Substitutions in a minibinder against an Asgard Rad51-like protein

The target is the DNA recombination and repair protein Rad51-like C-terminal domain-containing protein from the Asgard group.

Target sequence: MTPERLVKLRPEQLDAIVGPVFADSQISVFHGPERGLLTEMAHIIALGGVYAGNRSLYLDAGAGFSPDLLRRFGKTIEADQALAKIQVGKILSLAELESAVEYAGTHDFRVVVVDSLTSAMNLSGKPMTKKIHRKLYTSLEKLRAEVNEHGLHLMMTAYSSKGAKKAIGGNVLAHAIDSSIRMEKLDVGDYAARILLQFSPTSNSEQAVVVHLSPCGLESMYGGLHSWE

Starting minibinder: HRRKSSFQFYNAGDFQNFDERELRFVMRRMVNILEEIVRLIKELKKEDGDGEDPEKRKELLELLEILIKEFPSLFKKFIELLKKIKKQ

A model of the two together, with the target as the first chain:
Amino acid sequence: MTPERLVKLRPEQLDAIVGPVFADSQISVFHGPERGLLTEMAHIIALGGVYAGNRSLYLDAGAGFSPDLLRRFGKTIEADQALAKIQVGKILSLAELESAVEYAGTHDFRVVVVDSLTSAMNLSGKPMTKKIHRKLYTSLEKLRAEVNEHGLHLMMTAYSSKGAKKAIGGNVLAHAIDSSIRMEKLDVGDYAARILLQFSPTSNSEQAVVVHLSPCGLESMYGGLHSWE
Amino acid sequence: HRRKSSFQFYNAGDFQNFDERELRFVMRRMVNILEEIVRLIKELKKEDGDGEDPEKRKELLELLEILIKEFPSLFKKFIELLKKIKKQ
Repeated sequence: MTPERLVKLRPEQLDAIVGPVFADSQISVFHGPERGLLTEMAHIIALGGVYAGNRSLYLDAGAGFSPDLLRRFGKTIEADQALAKIQVGKILSLAELESAVEYAGTHDFRVVVVDSLTSAMNLSGKPMTKKIHRKLYTSLEKLRAEVNEHGLHLMMTAYSSKGAKKAIGGNVLAHAIDSSIRMEKLDVGDYAARILLQFSPTSNSEQAVVVHLSPCGLESMYGGLHSWE
Repeated sequence: HRRKSSFQFYNAGDFQNFDERELRFVMRRMVNILEEIVRLIKELKKEDGDGEDPEKRKELLELLEILIKEFPSLFKKFIELLKKIKKQ
């Protein structure tokens, strides 16, 4: 019996590379410099959980949640049904994130989306000191325990500067997660993004796809561009 | 701490009071960002005058940049939400 995926993704090219990340419970991070792109991915993942037959919990730390985005990405007819299976929580701290994920584990959610871990870290005016790294480490351990106990997929967005290999949180974050995906708009235009699977439990080699950025979500790059060039 | 588990979740399709809830959250986020910016500036002044750590300084500047870039979009969202609520 093939394990069913907890999240279904489109377009097919994205699903081929990133979709296996959602074959089982784990902690995944999607990171990059464009806050809007990360927020759009968070909405897509939350919807993807519903399309896979699961309930999704959207944890909004950065005020990016938008019912209009869900409707556009979910298509008009399916959107109202999808919206009934998505709950939204507002979080302002790592402690609230921990509590919200614990709630998800005891309330029949299989997919939890955090937008963003960076915003939820709520440094409270403190820099990334040893104390903040220890706090992040402790929170990630608690999140791991909930993910393992309840079979959740925890997807988190995080900031990383252009060209960076790691999100804010550095090695503490990188060592605590199962999958890391970098997302970045391409310099040659505003209509394309590169999505790079950096690592996952099923792949140690990097794989990338380029997708079209549209108001209705991420779409395949139509082959016409490649056929004449 | 059990009271935490029942709290602030709502159905994504519940559009009643969305604008008021979002406004309150946006306001709280803006206040937190401003407080964090002030703390980062104070920490940067300490790093300039006491025991230099270039990597720590770089991290502080990166965090400050993130917050400075986020605040205008939040402020714009705050103004737009106020206008929506006023017209309701």

All structures and binding effects described here are computed predictions, with no experimental measurements behind them.

1. What does A12M do in the binder's N-terminal loop? It is expected to reduce affinity. Alanine sits against the target's F65, L83 and I86, with a backbone hydrogen bond to I86. Methionine keeps all of this and also reaches target L70 and V88, while new contacts appear elsewhere. These gains do not explain the result, though fitting in a longer side chain may carry a cost. Alanine stays.

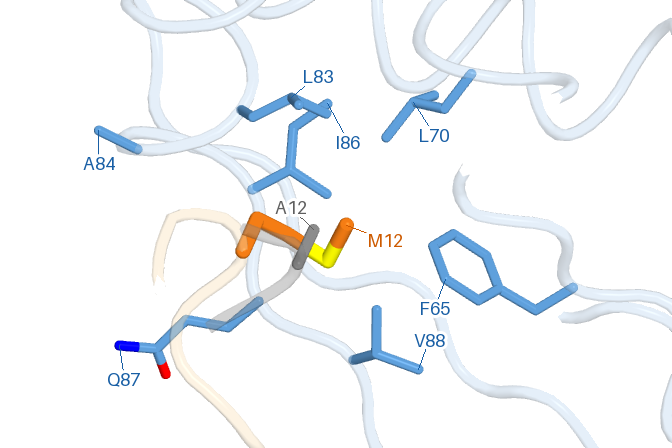
A12M near target F65, L70, L83, I86 and V88, with the old side chain in gray, the new one in orange and the target's residues in blue. Throughout, dashed lines are the polar contacts of just the one model drawn; the discussion ignores those that don't recur across predictions.

2. How does F25L fare in the binder's first helix? It is predicted to be very harmful. Phenylalanine lies across target D60, A61 and A63 and the neighboring K90, I91 and L92. With leucine, the complex cannot be modelled reliably. A branched side chain may be a poor replacement for a flat ring here, and F25 is retained.

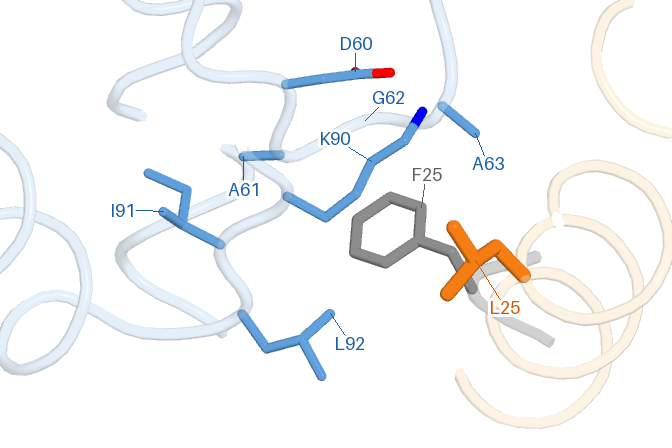
F25L beside target D60, A61, A63, K90, I91 and L92.

3. Does Q8R in the N-terminal loop make a difference? It is predicted to be harmless. Glutamine only grazes target V88, G89 and K90, and so does arginine, although binder F25 loses touch with target I91. The added charge apparently has little to act on, and Q8 remains.

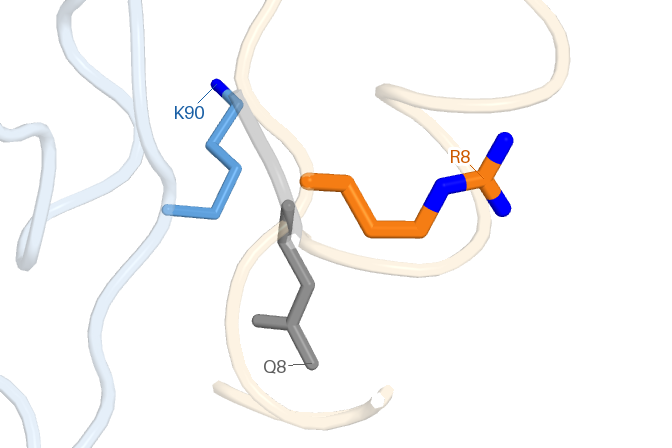
Q8R near target K90.

4. What happens with F25M? A large drop in affinity is expected. As with leucine, there is no trustworthy model of the complex to show what replaces the ring's contacts. Methionine is hydrophobic and flexible, which suggests that greasiness alone is not enough for the surface around target A63 and L92. Phenylalanine stays.

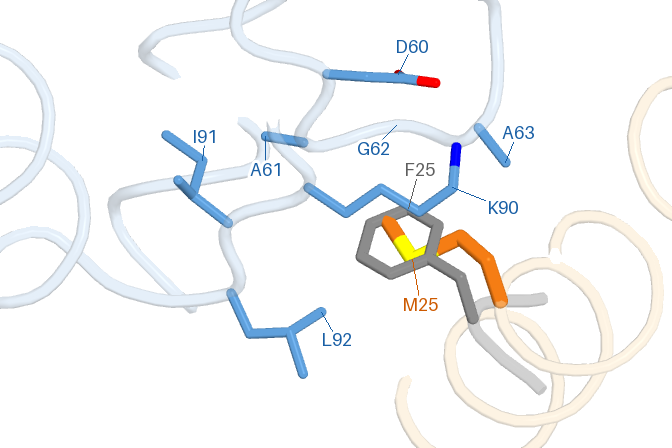
F25M beside target D60, A61, A63, K90, I91 and L92.

5. What about F15I, in the loop leading into the first helix? It is expected to enhance affinity. Phenylalanine rests on target P67 and R71, whereas isoleucine merely brushes R71. Less contact does not account for a gain; perhaps a smaller aliphatic side chain lets the loop settle more comfortably. F15I is carried forward in the best design so far.

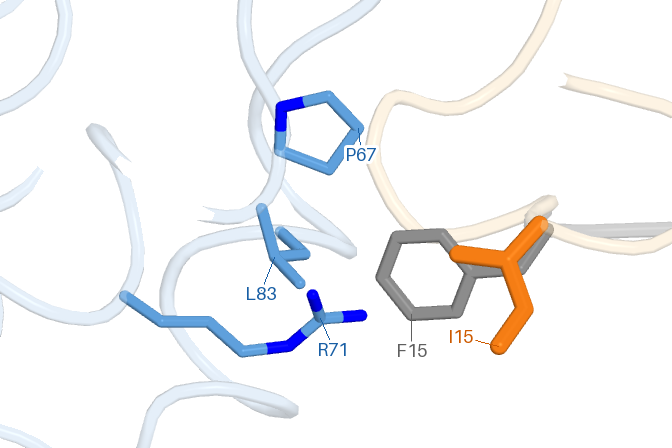
F15I near target P67, R71 and L83.

6. How does the first helix respond to F18V? The substitution is predicted to be harmful. Phenylalanine covers target F65 and P67, but valine hardly reaches the proline. Binder K84 gains a salt bridge to target D68, while binder R29 and E59 lose hydrogen bonds. Uncovering the hydrophobic patch is the likely cost, and F18 is kept.

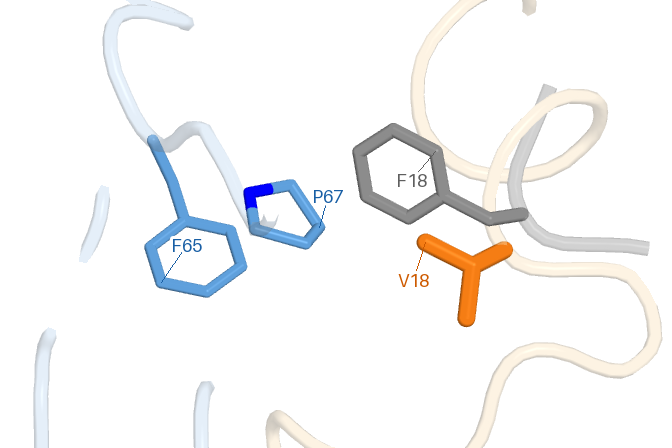
F18V next to target F65 and P67.

7. What follows from N11F in the N-terminal loop? Predicted affinity is about the same. Asparagine hydrogen-bonds to the backbone of target A84, and phenylalanine instead leans on A84 and Q87. Binder I15 also comes to rest on target P67. Trading the polar contact for packing seems to be an even exchange, so N11 stays.

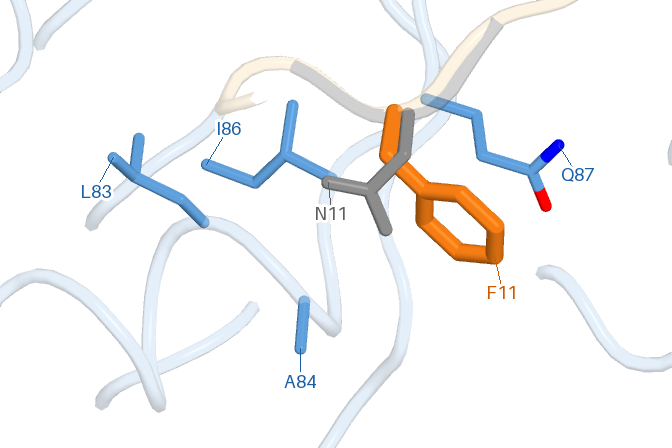
N11F near target A84, I86 and Q87.

8. What is the effect of A12Q? It is expected to reduce affinity sharply. Alanine's packing against target F65 and I86 and its backbone hydrogen bond to I86 all disappear, leaving glutamine touching only L83. Binder F9 also loses target A100. Together with methionine, this suggests that the site prefers a small residue, and that a long polar one is especially disruptive. Alanine is retained.

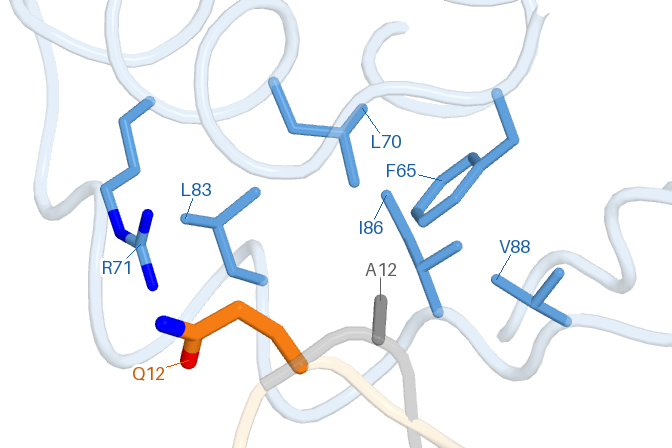
A12Q among target F65, L70, L83, I86 and V88.

9. How does Y10L play out in the same loop? It is predicted to be harmful. Tyrosine makes a backbone hydrogen bond with V88 on a target strand and lies against V88 and K90. Leucine preserves the bond but not the packing. A broad ring probably covers this strand better, and Y10 remains.

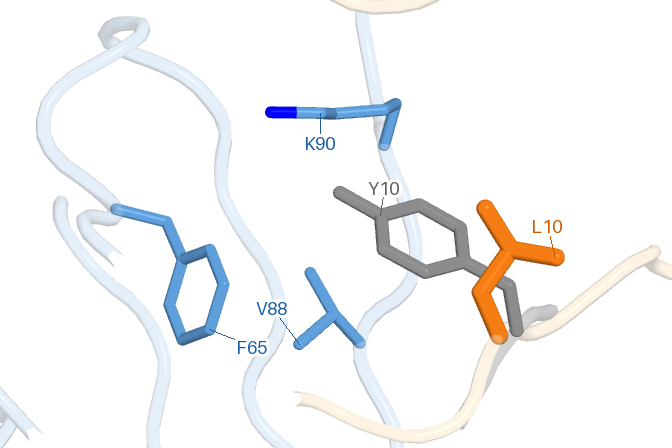
Y10L near target F65, V88 and K90.

10. Does the charge reversal E35R in the first helix matter? It is predicted to be harmless. The binder's glutamate only skims target S124, and arginine finds no lasting partner. At the rim of the interface, charge appears to count for little. The glutamate stays.

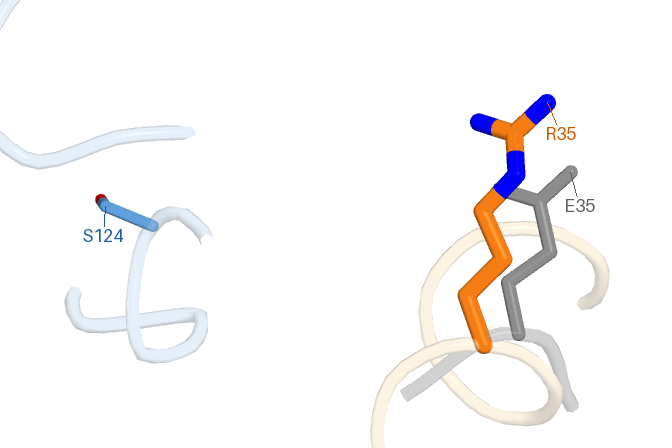
E35R near target S124.

11. What does I66F do in the binder's second helix? Affinity is expected to rise. Isoleucine contacts target T118, Y159 and I168; phenylalanine keeps T118 and Y159 but exchanges I168 for S119. Next door, binder E65 now packs against and hydrogen-bonds to target Y159, and in the loop binder I15 meets target P67. The ring plausibly fills the space between the target's helix and strand better. I66F joins F15I in the best design so far.

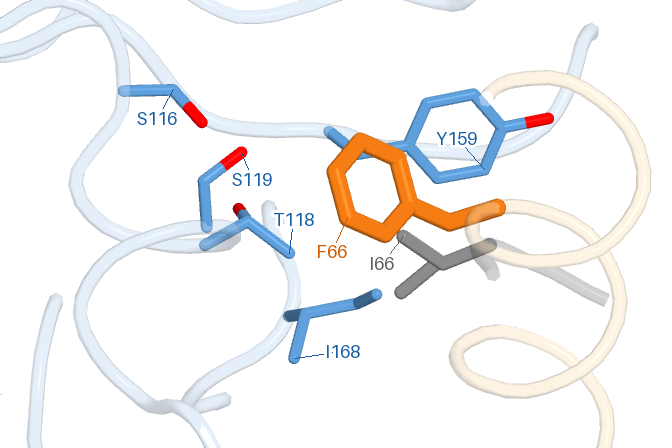
I66F among target T118, S119, Y159 and I168.

12. And what of Y10W? It is predicted to be harmless. Tryptophan keeps tyrosine's backbone hydrogen bond and packing with target V88 and also touches K90, while binder F9 picks up target Q87. Set beside leucine, this suggests that an aromatic ring matters but a bigger one adds little. Tyrosine is kept.

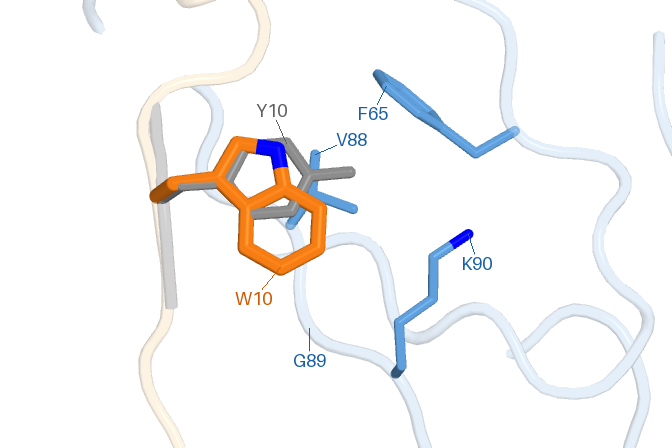
Y10W near target V88, G89 and K90.

13. How does F9I affect the N-terminal loop? Expected affinity hardly moves. Phenylalanine nestles among target L57, G89, A100 and Y103, while isoleucine touches just Q87 and Y103. Nearby contacts rearrange: binder F7 moves from target E96 to Y103, Q8 gains a backbone hydrogen bond with target K90, and A12 loses target F65. These shifts may offset the lost packing. F9 stays.

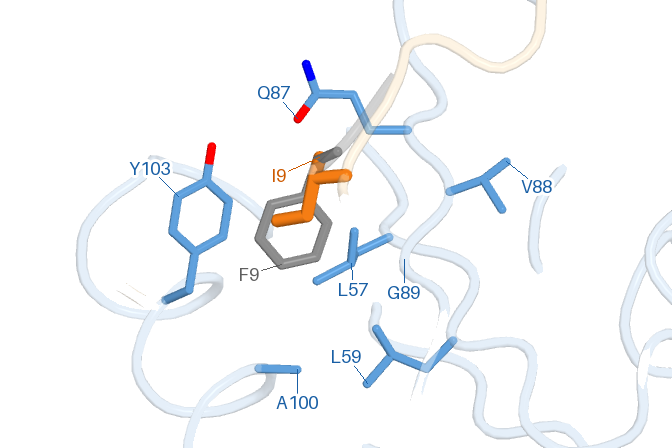
F9I among target L57, Q87, G89, A100 and Y103.

14. What comes of K69Q in the second helix? The substitution is predicted to be harmless. Lysine hydrogen-bonds to the backbone of target P33 and to Y159, and lies along the tyrosine. Glutamine only grazes both. Exposed hydrogen bonds compete with water, which may be why losing them costs so little. K69 remains.

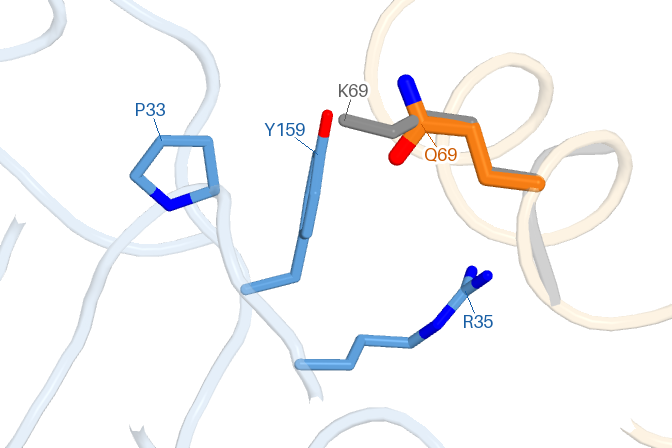
K69Q near target P33, R35 and Y159.

15. What does F25H bring? Affinity is expected to stay about level. Histidine keeps phenylalanine's packing on target A63, K90 and L92, gives up that on A61 and I91, and hydrogen-bonds to the backbone of D60 and A61. Given leucine and methionine, a flat aromatic ring seems to be the requirement, with the new hydrogen bonds perhaps paying for histidine's polarity. F25 is retained.

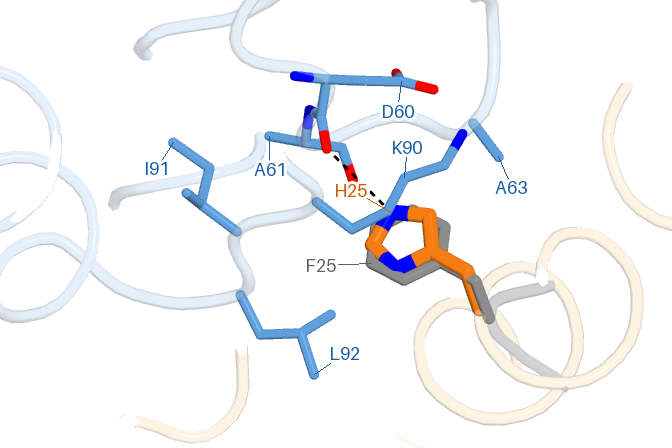
F25H beside target D60, A61, A63, K90 and L92.

16. Does removing a charge from the second helix with E70Q change things? It is predicted to be harmless. Like the binder's glutamate, glutamine lies against target R35 and hydrogen-bonds to S119. A few contacts shift elsewhere, including the loss of binder R29's bond to the S119 backbone. Shape and hydrogen bonding appear to matter more than charge here, and E70 stays.

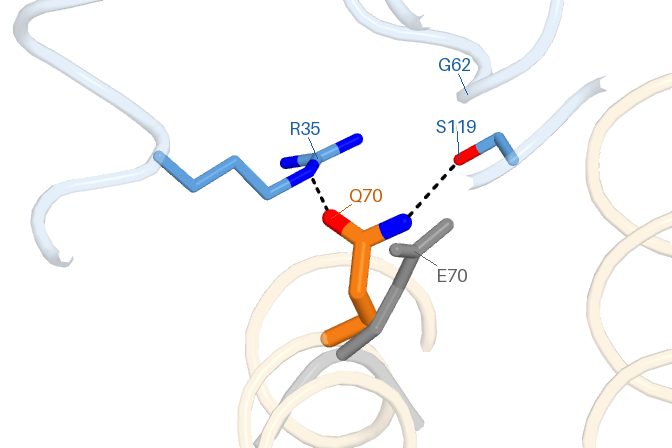
E70Q near target R35, G62 and S119.

17. How does I15L compare? No real change in affinity is expected. Both side chains rest on target P67, although with leucine binder A12 loses contact with target F65. Either medium-sized aliphatic residue seems to suit the spot, and isoleucine is kept.

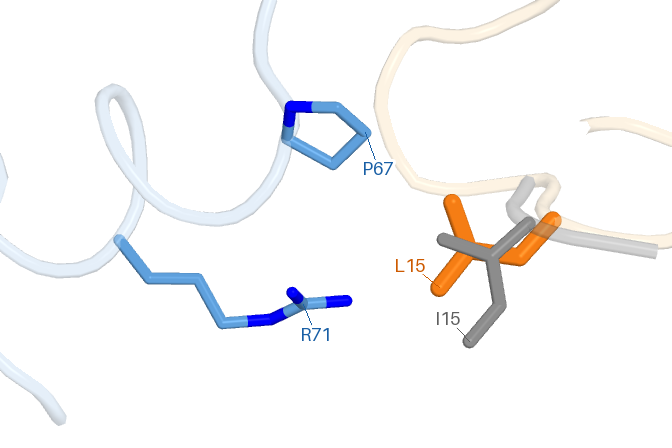
I15L near target P67 and R71.

The best design overall carries F15I/I66F. It is predicted to bind far better than the starting design, and its interface is modelled with confidence.

Final sequence: HRRKSSFQFYNAGDIQNFDERELRFVMRRMVNILEEIVRLIKELKKEDGDGEDPEKRKELLELLEFLIKEFPSLFKKFIELLKKIKKQ

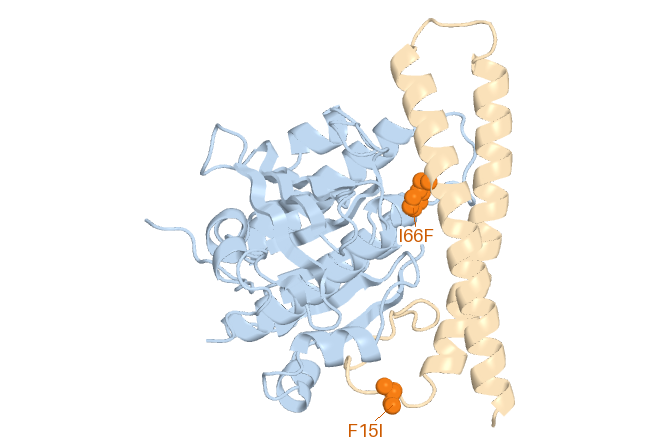
The final complex, with the target in pale blue, the binder in pale orange and the side chains changed by F15I/I66F as orange spheres.

So what does this target want from a binder? The predictions favor an N-terminal loop that makes backbone hydrogen bonds to the target strand at I86 and V88, with an aromatic residue at binder position 10 and a small alanine at 12. Around target F65 and P67, they favor isoleucine or leucine at binder position 15 and phenylalanine at 18. Position 25 calls for a flat ring, phenylalanine or histidine, against target A63, K90 and L92. On the second helix, phenylalanine at 66 is preferred to isoleucine beside target T118, S119 and Y159.

Binder positions 8, 9, 11, 35, 69 and 70 each tolerate the substitution tried, with no predicted gain. The predictions argue against lengthening the side chain at 12, especially with a polar group, and against replacing the rings at 10, 18 and above all 25 with aliphatic side chains.